The target is a peptidylprolyl isomerase from a land plant. Its site consists mostly of loops, with aromatic side chains lying among polar groups and exposed backbone.

Target sequence: MGVEKQVIRPGNGPQPRPGQKVTVHCTGYGKNGDLSQKFWSTKDPGQQPFEFTIGKGSVIKGWDEGVLGMQLGEVARLRCSPDYAYGPSGFPAWGIQPNSVLDFEIEVLSAK

The binder is a 112-residue nanobody, starting as: EVQLVESGGGLVQAGGSLRLSCVASGIELEEHAMAWYRQPPGNERDWVATIFGNDIFYADSVKGRFTVSRDNAKNTLYLQMNSLEPEDTATYYCWDVARQIWGQGTLVTVSS

Predicted starting complex, target first:
């Protein structure tokens, strides 16, 4: 429940601290209730790495809590329960249905 | 605590325009994914548009007529509505995606 992490590539830097600006690459899966279907990626044409202030509730809970446990340079797959993702509203722009479980493959690029 | 306050609704004739505002407090709007939803009389809330980072997404029914913008200095989200039609009649709500918080809504009535 919540967010579960599977490390793909370990990092070698510190974990981010709450209040830092964290920059990540991210690919999201779970379009139309299917965890094999991508709905968005920072690596898609016209996209760029995503920056957010961690630990401030500016992003979904799965990111806020999951990325806090990741080191700089780490790549991990985060599986987020609906209440740690977009909940009952979903995210219609990306085809994310209400109460969807989502996977995010995240690479932590920097924290400052 | 986070509050979202919509304004700018009113009565307008078909073909007309309105600009809605959503003033946020307790968050920095630029760091949050935000959305506009609307609830027609007697119906459920329908997604209208979402702004996430530099990307803006629109429901098919409003593409080319509605424009989302953000003024970070005023911590305000806007919805510019042009070429209004009677089916656009609804209460319009601002939504903070990460915090899952609604504003109070502002009523738009489009007369023929």

Both chains are numbered sequentially, without an antibody scheme. All structures and binding effects here are computed, not measured.

At the start, binder E31 in CDR1 forms a salt bridge with target K21 and a hydrogen bond to T53. In CDR2, F52 sits against the target's W40, F50 and W94, while CDR3 meets the target around G57 and F91. Each step modifies the working design, the best so far.

Step 1. The D55->H/V97->R variant looks like a far worse binder than the starting design in the prediction. CDR2's D55 ordinarily hydrogen-bonds to target Q47, and CDR3's V97 rests against target Y86 and F91. The variant cannot be placed reliably. Losing the carboxylate or pushing a long, charged side chain among aromatics could each be responsible.

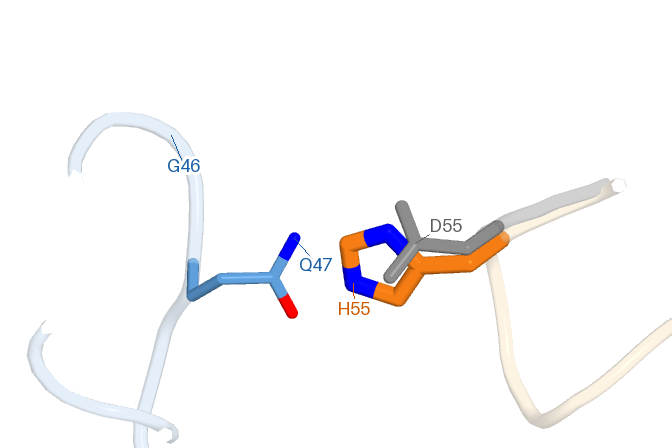
D55->H near target G46 and Q47, overlaid on the earlier pose, with the old side chain gray, the new one orange and target residues blue. Each close-up shows one of several predicted models, with close polar atoms joined by dashes; some don't hold up in repeat predictions, and the text doesn't count them.

Step 2. Against this target, H32->Y/R99->A is predicted to bind far worse than the working design. CDR1's H32 normally touches target S58, and CDR3's R99 hydrogen-bonds to the backbone of target K56 and G57. Tyrosine needs more room and alanine cannot supply those bonds, but without a dependable pose the cause stays open.

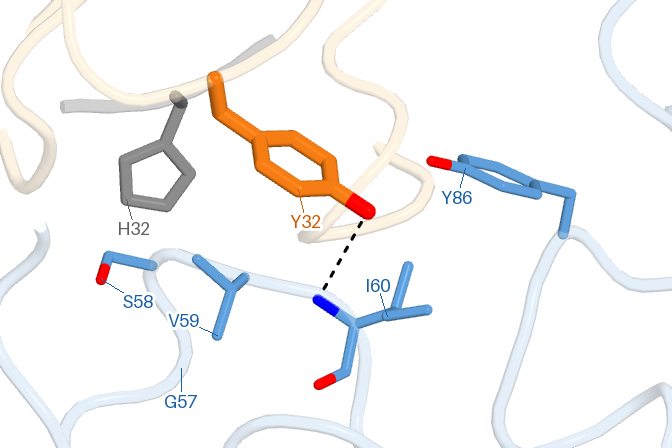
H32->Y beside target G57, S58, V59, I60 and Y86.

Step 3. H32->K/D55->L greatly weakens predicted binding. A flexible cation replaces the ring against target S58, and leucine's side chain cannot hydrogen-bond to target Q47. No clear binding arrangement emerges, and either replacement may be at fault.

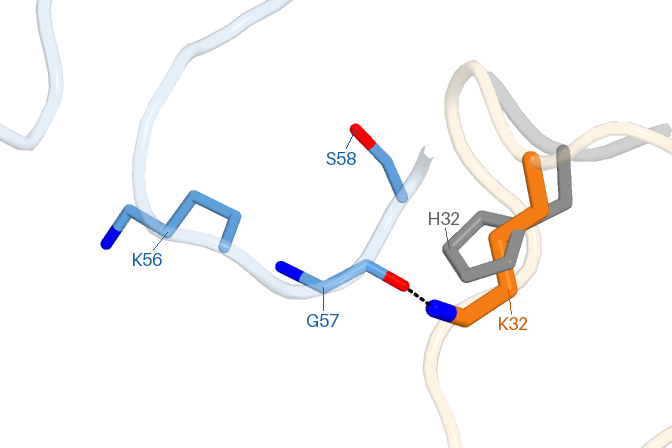
H32->K beside target K56, G57 and S58.

Step 4. The F52->L/R99->L variant looks neither better nor worse than the working design in the model, and is not kept. L52 still meets target F50 and W94 but loses W40. L99 stays against target G57 without arginine's backbone bonds, which suggests that those bonds are dispensable.

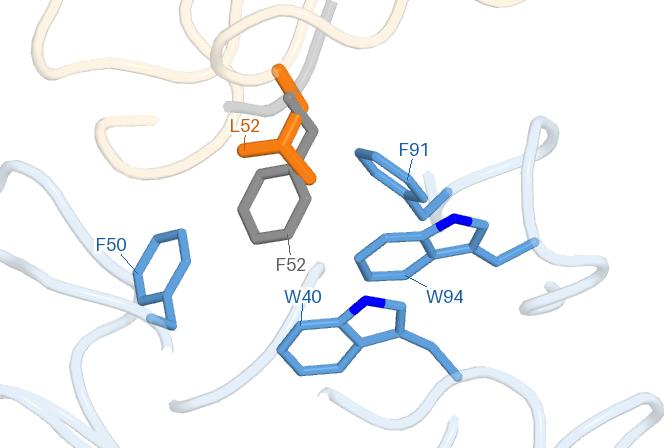
F52->L among target W40, F50, F91 and W94.

Step 5. Toward the target, the F52->W variant is a far worse predicted binder than the working design. It has no trustworthy pose. The larger indole plausibly fits poorly where phenylalanine nestles among target W40, F50 and W94.

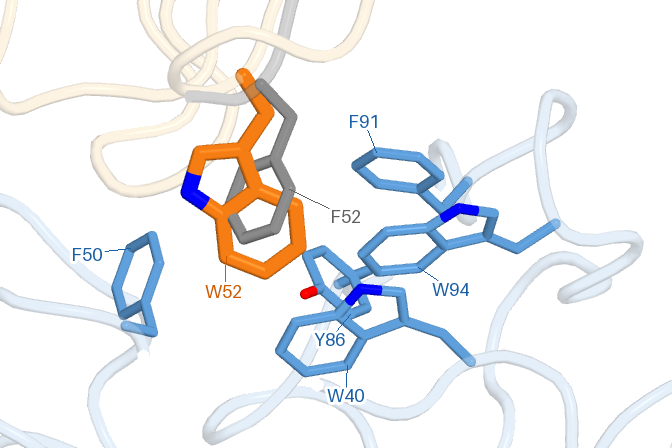
F52->W overlaid on the earlier pose, among target W40, F50, Y86, F91 and W94.

Step 6. N54->R/R99->K strengthens predicted binding, and both replacements enter the working design. In CDR2, N54 only grazes target Q48, whereas the longer R54 hydrogen-bonds to it. K99 keeps contact with target G57 but gives up the backbone bonds. The new bond is a plausible source of the gain, though neither replacement is tested alone.

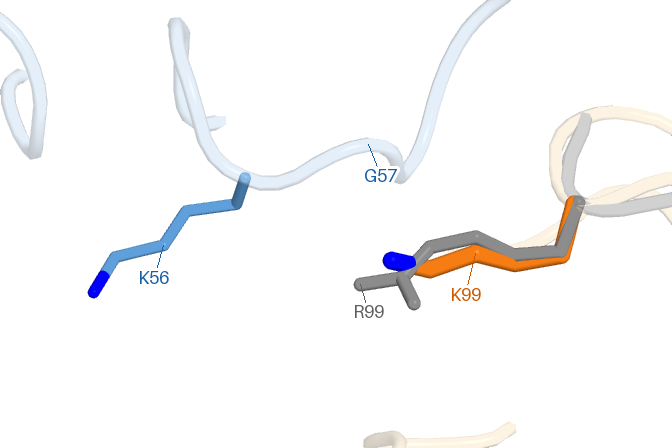
R99->K beside target K56 and G57.

Step 7. The D55->N variant looks like a worse binder than the working design in the prediction. N55 still hydrogen-bonds to target Q47, so the contacts do not explain the drop. The two side chains have nearly the same shape, hinting that the negative charge matters.

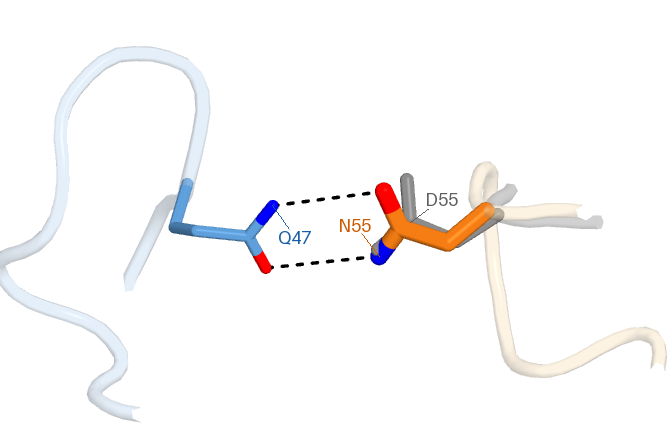
D55->N beside target Q47.

Step 8. For this target, R54->Q/K99->E is computed to be a far worse binder than the working design, and its placement is uncertain. It removes the arginine bonded to target Q48 and reverses the charge beside target G57. Backbone carbonyls there may disfavor glutamate, but the two effects cannot be separated.

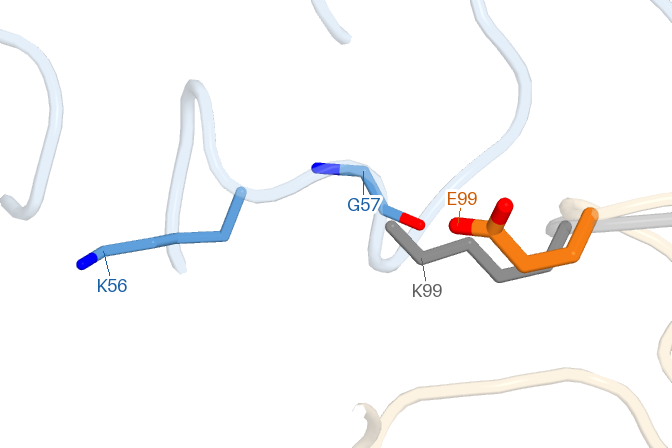
K99->E beside target K56 and G57.

Step 9. F57->Y/K99->L leaves predicted binding about unchanged, and the working design stands. CDR2's F57 by now lies against target A93 and W94; tyrosine keeps both contacts and adds a hydrogen bond to W94. L99 still touches target G57, but binder A98 loses target S58. Gains and losses may cancel.

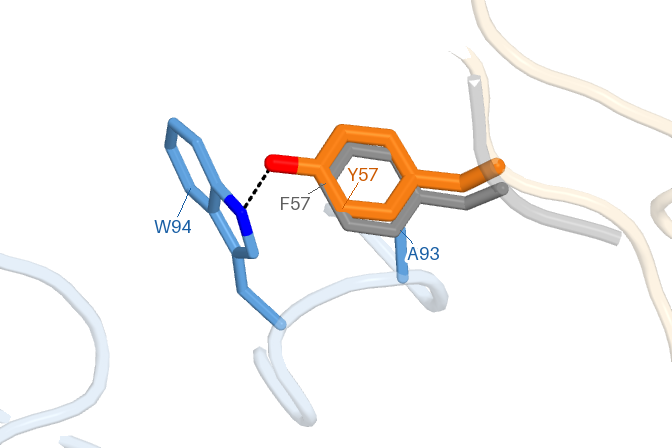
F57->Y beside target A93 and W94.

Step 10. The F57->I/Q100->H variant looks far worse than the working design in modelled binding. Isoleucine removes the flat ring against target A93 and W94, while histidine replaces a CDR3 glutamine that only brushes target A85 through P88. The pose is too uncertain to show which matters.

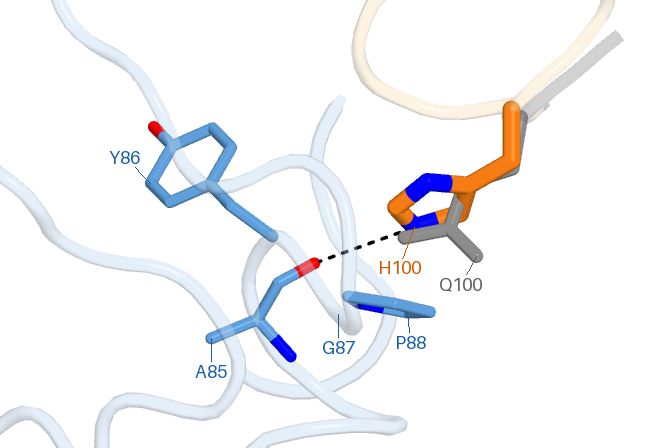
Q100->H near target A85, Y86, G87 and P88.

Step 11. Against the target, A98->S is a worse predicted binder than the working design. CDR3's A98 tucks against target S58 and V59; serine keeps V59 and hydrogen-bonds to the backbone of target G57. Elsewhere, binder F52 loses target W40 and binder D55 loses its bond to target Q47. The local bond seems to come at the expense of CDR2's fit.

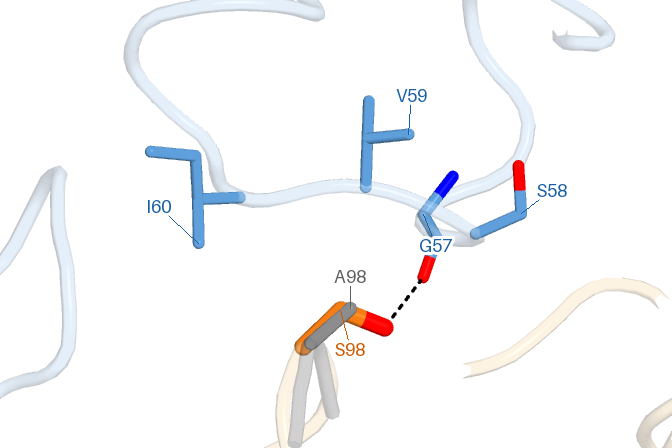
A98->S beside target G57, S58, V59 and I60.

Step 12. R54->Y/D55->G sharply weakens computed binding. The hydrogen bonds to target Q48 and Q47 disappear, and neither new residue holds a lasting contact. Binder F52 also loses target W40, suggesting that this polar pair helps seat the neighboring ring.

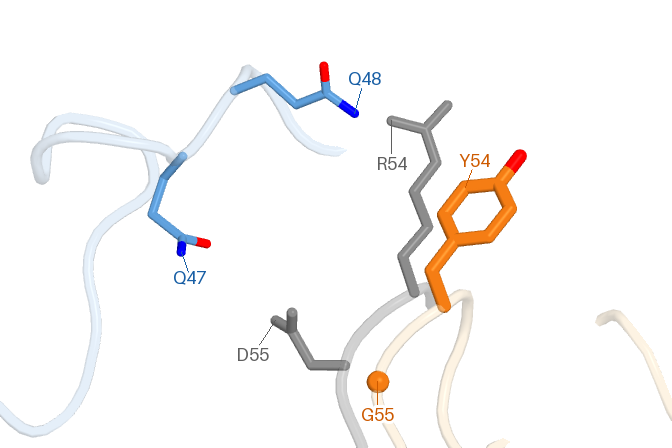
R54->Y/D55->G near target Q47 and Q48.

Step 13. The F52->L/Q100->M variant looks like a far worse binder than the working design, with no reliable predicted pose. It removes the ring facing the target's aromatic cluster and puts a nonpolar side chain near target A85 through P88. L52 is tolerated in step 4, which casts suspicion on methionine, although the rest of the sequence differs too.

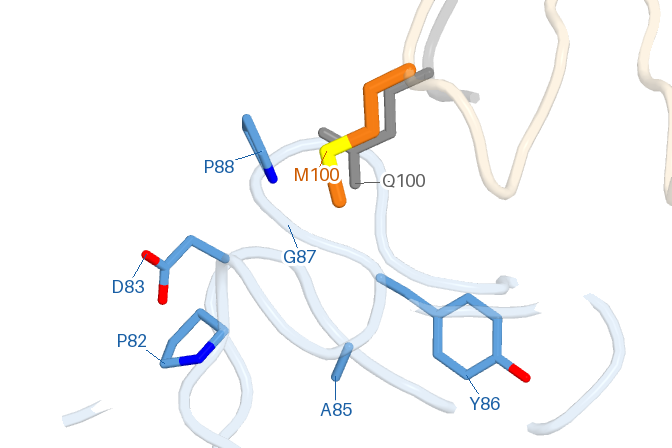
Q100->M near target P82, D83 and A85 through P88.

Step 14. For this target, Q100->R is a better predicted binder than the working design and takes its place. Where glutamine makes only glancing contact, arginine hydrogen-bonds to the backbone of target P82, D83 and A85. Its long reach and multiple donors likely suit the carbonyls of this helical turn. Binder K99 also gains a bond to the backbone of target K56.

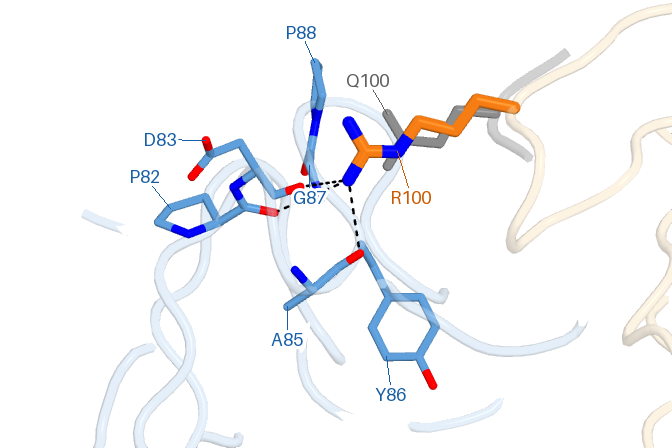
Q100->R near target P82, D83 and A85 through P88.

Step 15. F52->W/D55->S weakens predicted binding. W52 meets target F50 and W94 but not W40, and S55 loses the bond to target Q47. The salt bridge from binder E31 to target K21 also goes. As in step 5, the indole may be too large, though serine could share the blame.

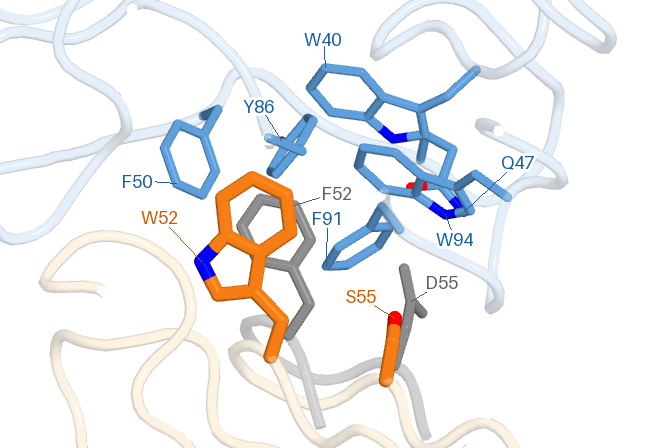
F52->W/D55->S with target W40, Q47, F50, Y86, F91 and W94.

Step 16. The V97->F/R100->K variant looks about level with the working design in predicted binding, and is set aside. F97 touches target Y86 and F91, as valine does. K100 keeps only the backbone bond to target A85 and leans on Y86, while binder W95 gains a hydrogen bond to target S89. These additions may offset the lost bonds.

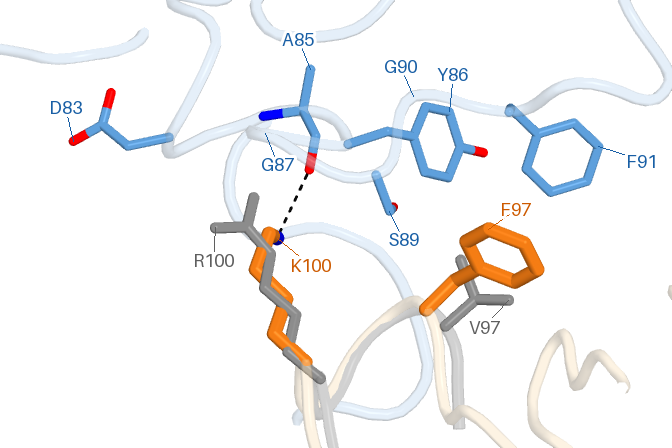
V97->F/R100->K with target D83, A85, Y86, S89 and F91.

Step 17. Toward the target, A33->T/F57->Y is a better predicted binder than the working design, and both replacements are kept. CDR1's A33 scarcely reaches target F91, while the larger threonine rests against it. Y57 retains target A93 and W94 and again hydrogen-bonds to W94. Tyrosine brings no net gain in step 9, but its partner differs there, so the credit cannot be assigned.

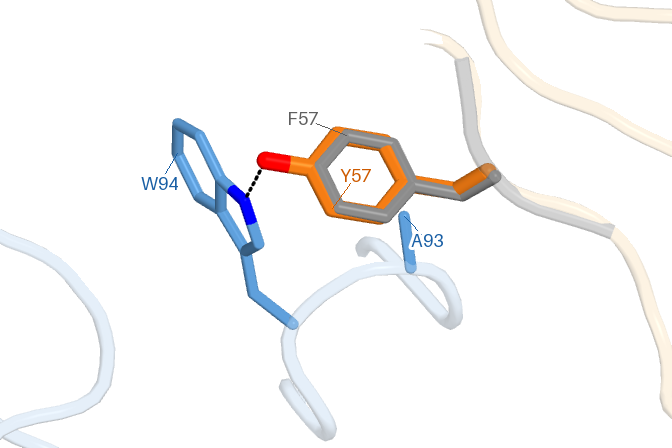
F57->Y with target A93 and W94.

Step 18. F52->V/A98->L greatly weakens predicted binding and leaves no credible pose. Valine may be too short to span target W40, F50 and W94, and leucine may crowd target S58 and V59, where alanine fits.

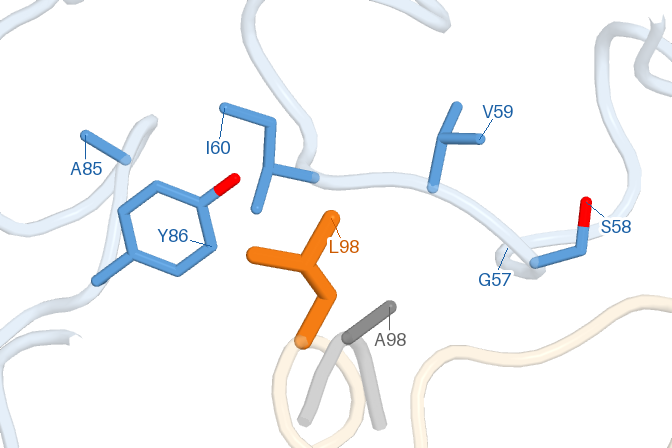
A98->L overlaid on the earlier pose, near target G57 through I60, A85 and Y86.

The best design overall comes from step 17. It carries A33->T/N54->R/F57->Y/R99->K/Q100->R, has a confidently modelled interface, and is predicted to bind far better than the start.

Final sequence: EVQLVESGGGLVQAGGSLRLSCVASGIELEEHTMAWYRQPPGNERDWVATIFGRDIYYADSVKGRFTVSRDNAKNTLYLQMNSLEPEDTATYYCWDVAKRIWGQGTLVTVSS

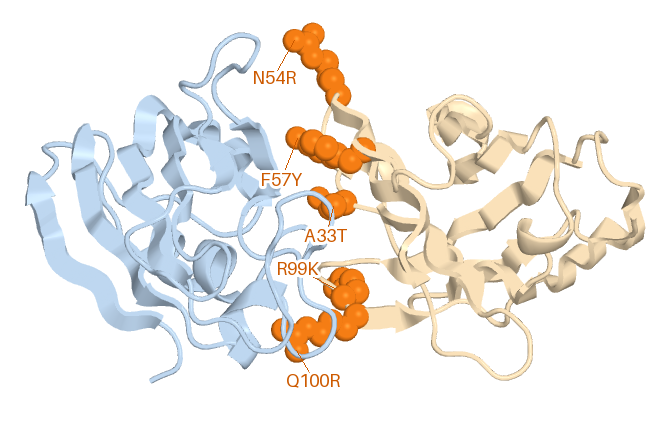
The whole final complex, with the target pale blue, the binder pale orange and side chains that differ from the start as orange spheres.

The predictions favor a closely fitted nonpolar center. Binder F52 meets target W40, F50 and W94; binder T33, T50 and V97 gather around target F91; and binder Y57 and framework W47 cover target P92 through W94. Position 57 appears to suit an aromatic ring, position 97 accepts valine or, in one pairing, phenylalanine, and position 98 does best as alanine.

Around that center, the predictions favor polar side chains that reach their partners. The clearest gain is binder R100 against the target backbone at P82, D83 and A85. Binder R54 and D55 pair with target Q48 and Q47, and binder E31, never varied, pairs with target K21. Binder position 99 seems more permissive, accommodating lysine, arginine or leucine against target G57.

The predictions argue against tryptophan at binder position 52, serine at 98 and loss of the aspartate at 55. Replacing binder H32, or introducing V52, R97, L98 or E99, also looks risky, though that evidence comes only from paired replacements. An added hydrogen bond appears useful only when the rest of the interface stays seated.